Scientist: The target is an archaeal tRNA (cytidine(56)-2'-O)-methyltransferase, possibly just one domain of it: MRPEITVVRLGHRQQRDKRITSHLGLTARAMGASHFVLCGDDDDKVLGTLVDVTETFGGHFTAEHHGKPLGYLRHFAKQGGQIVHLTMYGEDFESTTPKIPTDAPIAVVVGGAKVPGEIYKLANYNIAVGHQPHSEVAALALFLSELMGGVAGSEQFPGARLEVKPHPSGKVVIDHEEDSHTSQ

The starting binder is a nanobody, numbered sequentially along its chain: QVQLVESGGGLAKPGGSLRLSCVATGTIFRINPMGWYRQAPGKDRELVAEIFKNGSTNYADSVKGRFTISRDDAKNAVYLQMSDLKSEDTAVYYCNIRARVKVGGKMTPEDYWGQGTRVTVSS

Folding the sequences together gives this model.
Amino acid sequence: MRPEITVVRLGHRQQRDKRITSHLGLTARAMGASHFVLCGDDDDKVLGTLVDVTETFGGHFTAEHHGKPLGYLRHFAKQGGQIVHLTMYGEDFESTTPKIPTDAPIAVVVGGAKVPGEIYKLANYNIAVGHQPHSEVAALALFLSELMGGVAGSEQFPGARLEVKPHPSGKVVIDHEEDSHTSQ
Amino acid sequence: QVQLVESGGGLAKPGGSLRLSCVATGTIFRINPMGWYRQAPGKDRELVAEIFKNGSTNYADSVKGRFTISRDDAKNAVYLQMSDLKSEDTAVYYCNIRARVKVGGKMTPEDYWGQGTRVTVSS
């Protein structure tokens, strides 16, 4: 069973974190999350990138900015959702991930430079992908792969304009909106 | 909230010309495509012309060579230059855009339509 996944990015700094936050959002989408919540600076370029990719490559992925991360997460919990906080200080993800209920929505929280202690208390699970410092994007990808049983397949991305076809020696892309030679 | 303001319709004689304008207002992050549709009495709404951000265009066969669409991204405006007008061009013309907007923090593309401007071509 594949639960509905929201990825929540804390502490985004527009001038410093554009690339890492964009990569987090793109990874969330590619791994099968349905929603991305940007906290910290309201960065329309990051949000626009995620919308552009969703329009081009399909799926029902949505993105938003929310200025009050604790309020968002408390509401998410009140609605019956599970909160997972990815932190190197948490419990090992391989042994802990099977314990997460998959019959309710899950919010996966990825911190910034400083995470309020309240997040640790609010989370149903504080989970580490290893206990060494490394990339938050890697932590997200490995955790989502463990939770979801692998990378999302093409069936999760309906309505794509561009569809990549696996090929052993080249780039093969189908453009589903290509038509007459008189336009474009 | 996005609003479309159309202008330039009216009465023309066969062979005459009209220029339609449409300006989108509101907080808009991207518009692609922009276009014009028309609806004659008793008929379905049909595409007349559309223009993409990269400049490519698509025209209905019935207007090719007579109508020219253009856009001005600085003004969020789209124009339809109609030449060699025929009685068959009589219709209400609607501006249509697909605009990326943000509502409650959520960024999504949406379709917007003008209220329409009437074009009447009569001898």

What is the site like?

Colleague: Largely acidic. A helical stretch of the target presents D44, D52 and E55 around nonpolar L47, G48 and V51. Nearby are D42 in a loop, a strand from T62 to H65, and R161, E177 and H181. Every structure and outcome here is computed, not measured.

Scientist: How does the starting binder sit there?

Colleague: Its R30, in CDR1, and R100, in CDR3, form salt bridges with target D52, while K102 pairs with D42 and D44. Binder G105 and M107 make backbone hydrogen bonds to the target strand, and F29, K106, M107 and P109 add side-chain packing. The best design at any point is our parent sequence, against which each mutant is judged.

Scientist: What happens with F29H in CDR1 and P109N in CDR3 together?

Colleague: Predicted binding is weaker. In the parent, F29 rests against target D44, and P109 against V51 and E55. The mutant has no reliable pose. Both replacements are more polar and may pack less well, but their effects can't be separated.

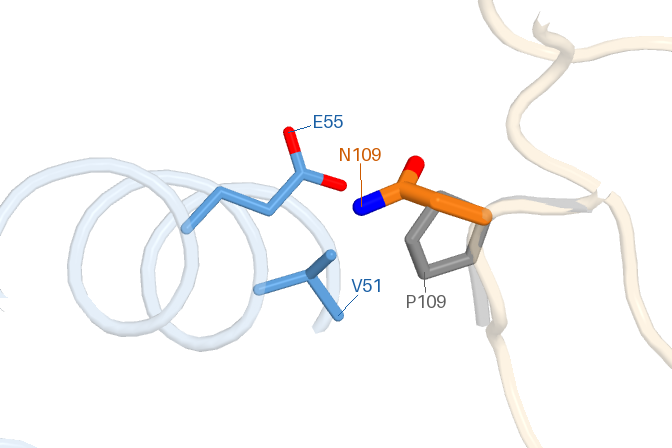
P109N overlaid on the earlier pose near target V51 and E55, with the old side chain gray, the new one orange and target residues blue. The close-ups each come from a single predicted structure, whose polar contacts are dashed; the description keeps to bonds found in a majority of the models.

Scientist: And R30N with K106Y?

Colleague: That mutant underperforms in silico. Binder R30 pairs with target D52, and K106 lies along T62 and E64; with both replaced, the placement is uncertain. Losing two positive charges facing an acidic surface is a plausible cause, though either mutation could be responsible.

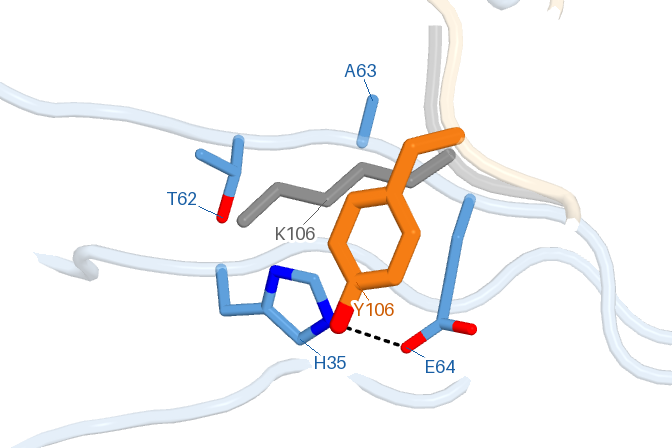
K106Y beside target H35, T62, A63 and E64.

Scientist: What about F29Y alone?

Colleague: It comes out behind in the prediction. Tyrosine only adds a hydroxyl to the ring that touches target D44, yet no trustworthy pose emerges, so the contacts can't tell us why.

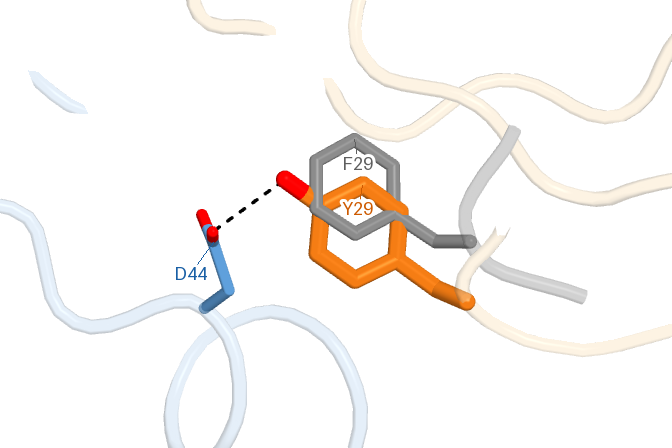
F29Y next to target D44.

Scientist: How does P109H do?

Colleague: Predicted affinity falls. The proline fits against target V51 and E55, whereas the histidine mutant has no dependable docking. Proline is compact and restricts the backbone, so my inference is that its shape or rigidity suits this part of CDR3.

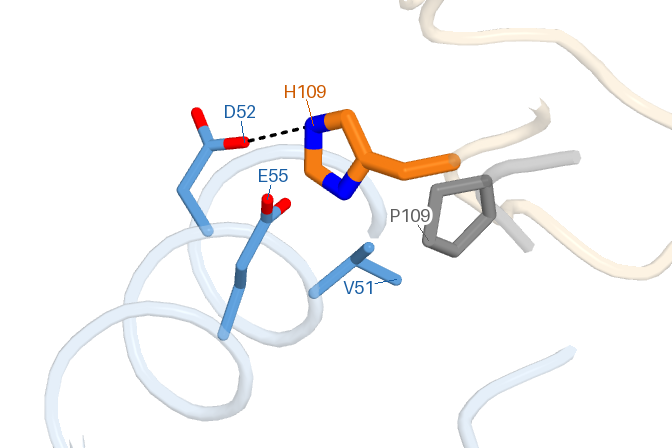
P109H with target V51, D52 and E55.

Scientist: And K102R, also in CDR3?

Colleague: It is predicted to weaken binding. The lysine bridges target D42 and D44. Arginine keeps the charge but ends in a broader, flat group, which may fit less well. Without a credible pose, that remains a guess.

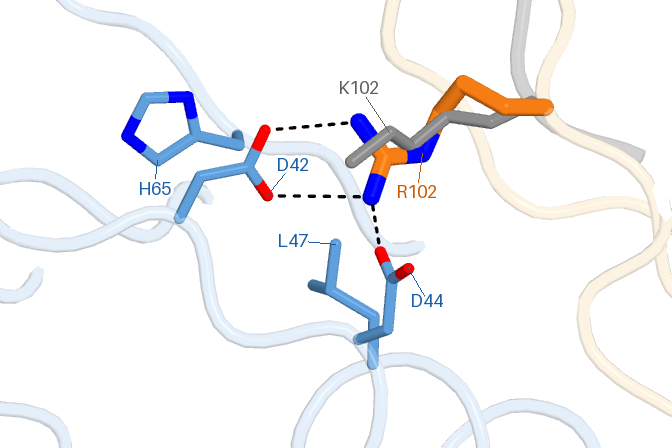
K102R among target D42, D44, L47 and H65.

Scientist: Suppose F29Y is combined with F52R, in CDR2.

Colleague: The pair comes out ahead in the prediction and becomes the parent sequence. Binder Y29 lies against target K45 and G48 as well as D44. Binder F52 has no consistent contact, but R52 forms a salt bridge with target E177, while also touching the like-charged R161. Elsewhere, binder R98 gains a salt bridge with E55, and R100 loses its contact with G48.

Since F29Y alone falls behind, the arginine may supply a useful anchor. But F52R is never tried alone, so the gain belongs to the pair.

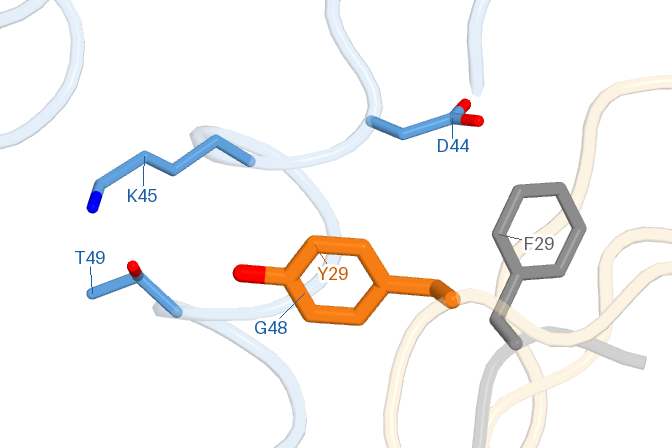
F29Y alongside target D44, K45, G48 and T49.

Scientist: What does R100L do in CDR3?

Colleague: Predicted affinity rises, and the mutation is carried forward. Binder R100 touches target V51 and pairs with D52; leucine keeps the V51 contact and gives up the salt bridge. A nonpolar side chain probably suits the valine better, and binder R30 is already there to partner D52. An exposed salt bridge can be worth little, since both charges must shed water to form it.

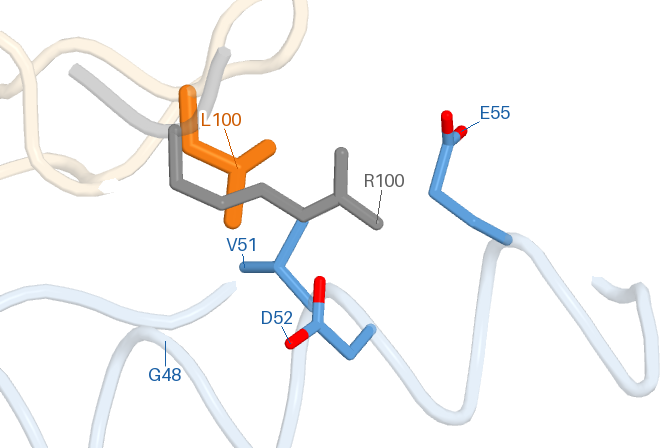
R100L near target G48, V51, D52 and E55.

Scientist: What about R30K?

Colleague: Predicted binding is essentially unchanged, so the parent keeps R30. Lysine preserves the salt bridge with target D52 and also nestles against that residue. Either positive side chain seems to serve.

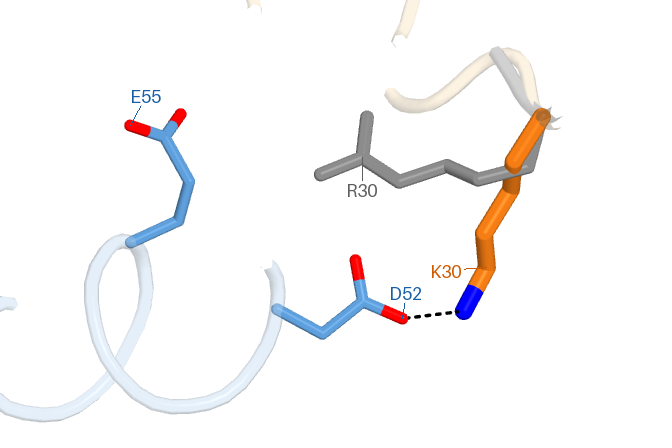
R30K with target D52 and E55.

Scientist: How do Y29A and P109I fare together?

Colleague: They underperform in silico. Alanine loses the tyrosine's contacts with target D44, K45 and G48, while isoleucine still touches V51 and E55 as proline does. The binder also shifts: its R52 leaves target E177 and R161, and its K106 leaves E64. The missing ring may remove a support, but the loss of proline could equally disturb the pose.

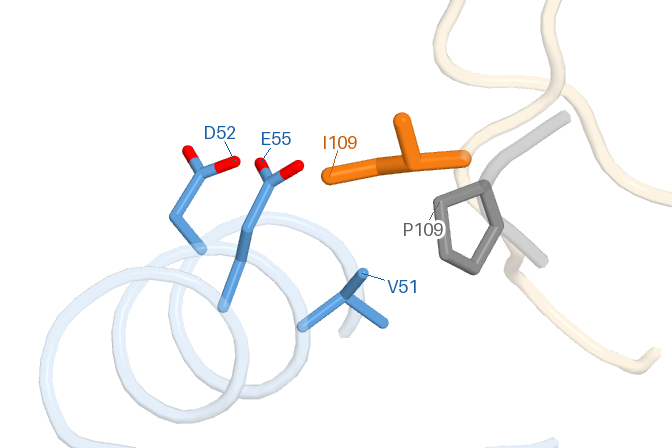
P109I beside target V51, D52 and E55.

Scientist: And K102S?

Colleague: Predicted binding is far weaker. Serine is short and neutral, so it can't reproduce the lysine's salt bridges to target D42 and D44, and the complex has no convincing pose. That suggests this lysine is a major anchor.

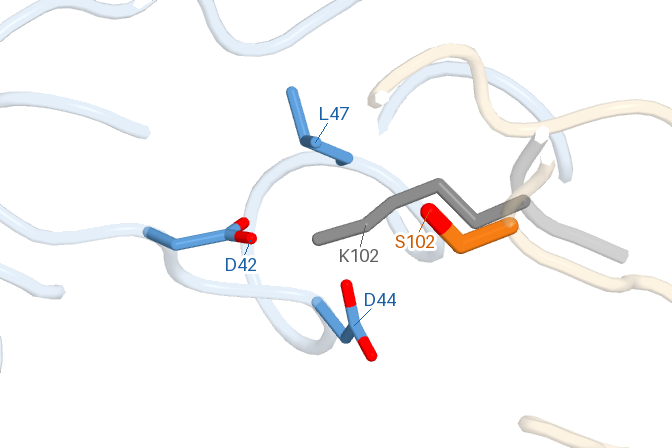
K102S near target D42, D44 and L47.

Scientist: What does P33V do in CDR1?

Colleague: It is predicted to strengthen binding, and joins the parent sequence. Neither proline nor valine makes a lasting contact with the target. However, the neighboring binder N32 gains a hydrogen bond to target D52, while Y29 loses its G48 contact and R98 its E55 salt bridge. The effect looks indirect: replacing proline may let CDR1 settle differently.

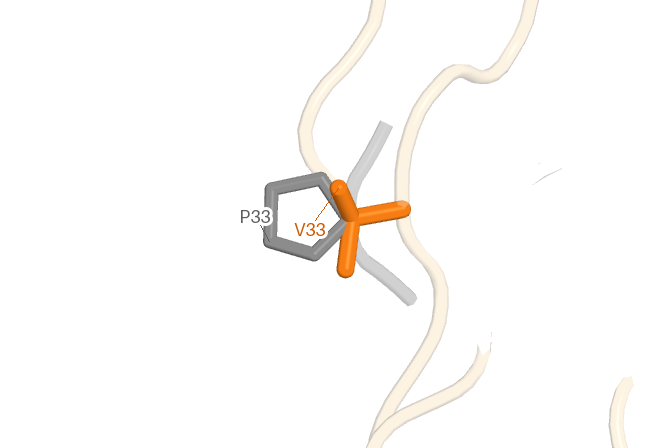
P33V, with no target residue close enough to be drawn.

Scientist: And S56P, in CDR2?

Colleague: The prediction comes out about level, and the parent keeps its serine. Neither residue engages the target consistently, and the loop appears to tolerate proline here.

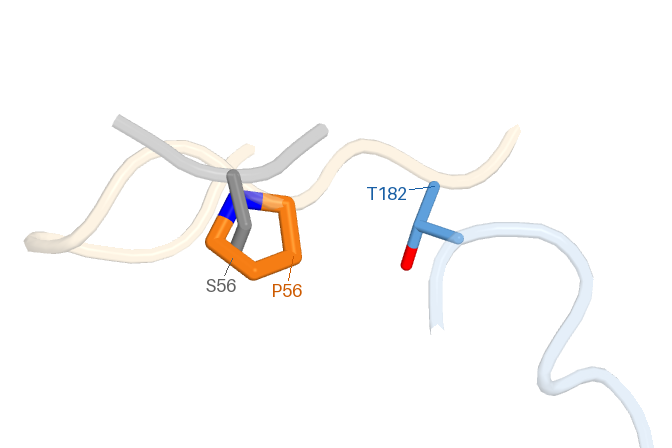
S56P with target T182.

Scientist: How about K106I?

Colleague: Predicted affinity falls. Lysine spans target T62 and E64, whereas the shorter, branched isoleucine touches only E64. Binder N32 also loses its hydrogen bond to D52, and L100 loses a contact with G48 that it has in the current parent. Lysine's reach probably helps, and perhaps its charge too, although it forms no salt bridge.

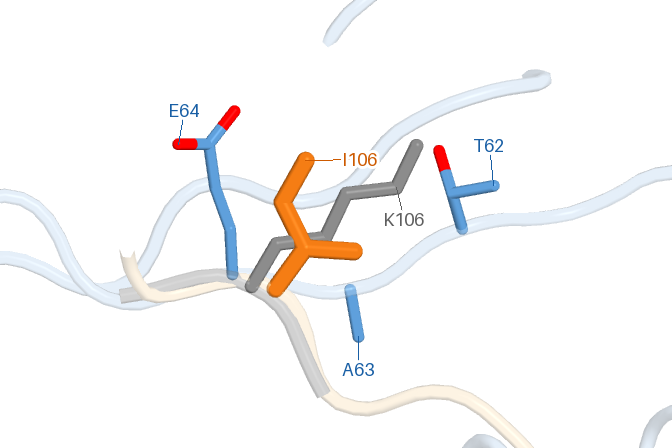
K106I beside target T62, A63 and E64.

Scientist: What if K102R is paired with P109K?

Colleague: That mutant comes out behind in the prediction. Binder R102 keeps both salt bridges to target D42 and D44. K109 still touches E55 and adds a salt bridge to it, but lacks proline's contact with V51. The pose moves, breaking the contacts of binder N32 with D52 and L100 with G48. The extra charge pair doesn't appear to compensate. K102R alone also underperforms in an earlier parent, so I can't pin this on P109K.

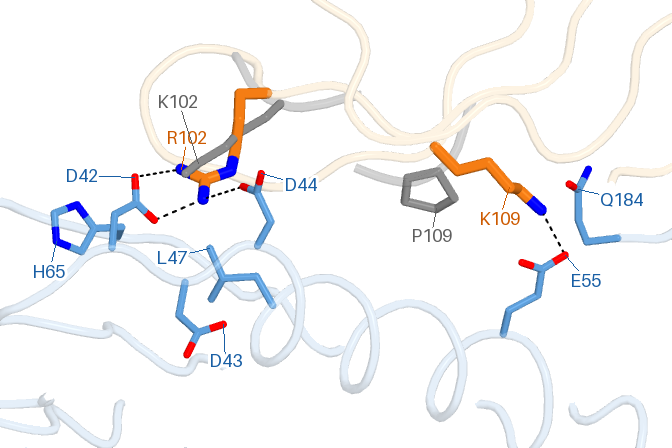
K102R and P109K with target D42, D43, D44, L47, E55, H65 and Q184.

Scientist: And Y59N, in CDR2?

Colleague: Predicted affinity stays about the same, so Y59 remains. Tyrosine only grazes target T182, and asparagine only brushes H181. Such marginal contacts probably contribute little either way.

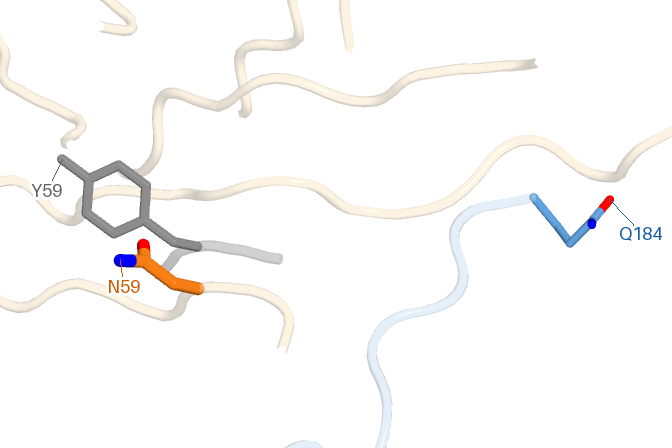
Y59N with target Q184.

Scientist: Which design is best overall?

Colleague: The one carrying F29Y, F52R, R100L and P33V. Its predicted binding is far stronger than the starting binder's, though the modelled interface is only moderately confident. Its sequence is: QVQLVESGGGLAKPGGSLRLSCVATGTIYRINVMGWYRQAPGKDRELVAEIRKNGSTNYADSVKGRFTISRDDAKNAVYLQMSDLKSEDTAVYYCNIRALVKVGGKMTPEDYWGQGTRVTVSS

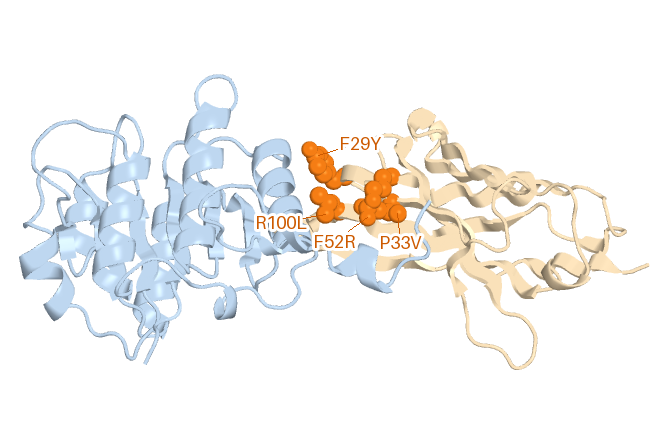
The whole final complex, with the target pale blue, the binder pale orange and side chains that differ from the start as orange spheres.

Scientist: So what does this target want from a binder?

Colleague: The predictions favor positive charges placed at particular acidic residues. Binder K102 serves target D42 and D44, and lysine does better there than arginine or serine. Position 30 accepts arginine or lysine facing target D52, with N32 adding a hydrogen bond. In the final model, binder R52 and R98 both pair with target E177, and N58 hydrogen-bonds to H181.

Between the charges, the predictions favor nonpolar packing: binder L100 against target G48 and V51, P109 against V51 and E55, and M107 against D44, L47 and V51. Binder position 29 keeps an aromatic ring by D44, with tyrosine coming out ahead only alongside F52R. Along the target strand, K106 supplies a long side chain, while G105 and M107 bond through their backbones to H65 and A63, though those two are never varied. Valine is preferred to proline at binder position 33, and the changes tried at 56 and 59 make little difference.

The predictions argue against replacing K102 or shortening K106, and every mutant lacking P109 falls behind, although only histidine is tried there alone. They also warn against seeking salt bridges everywhere: beside target V51, leucine at binder position 100 is favored over an arginine that makes one.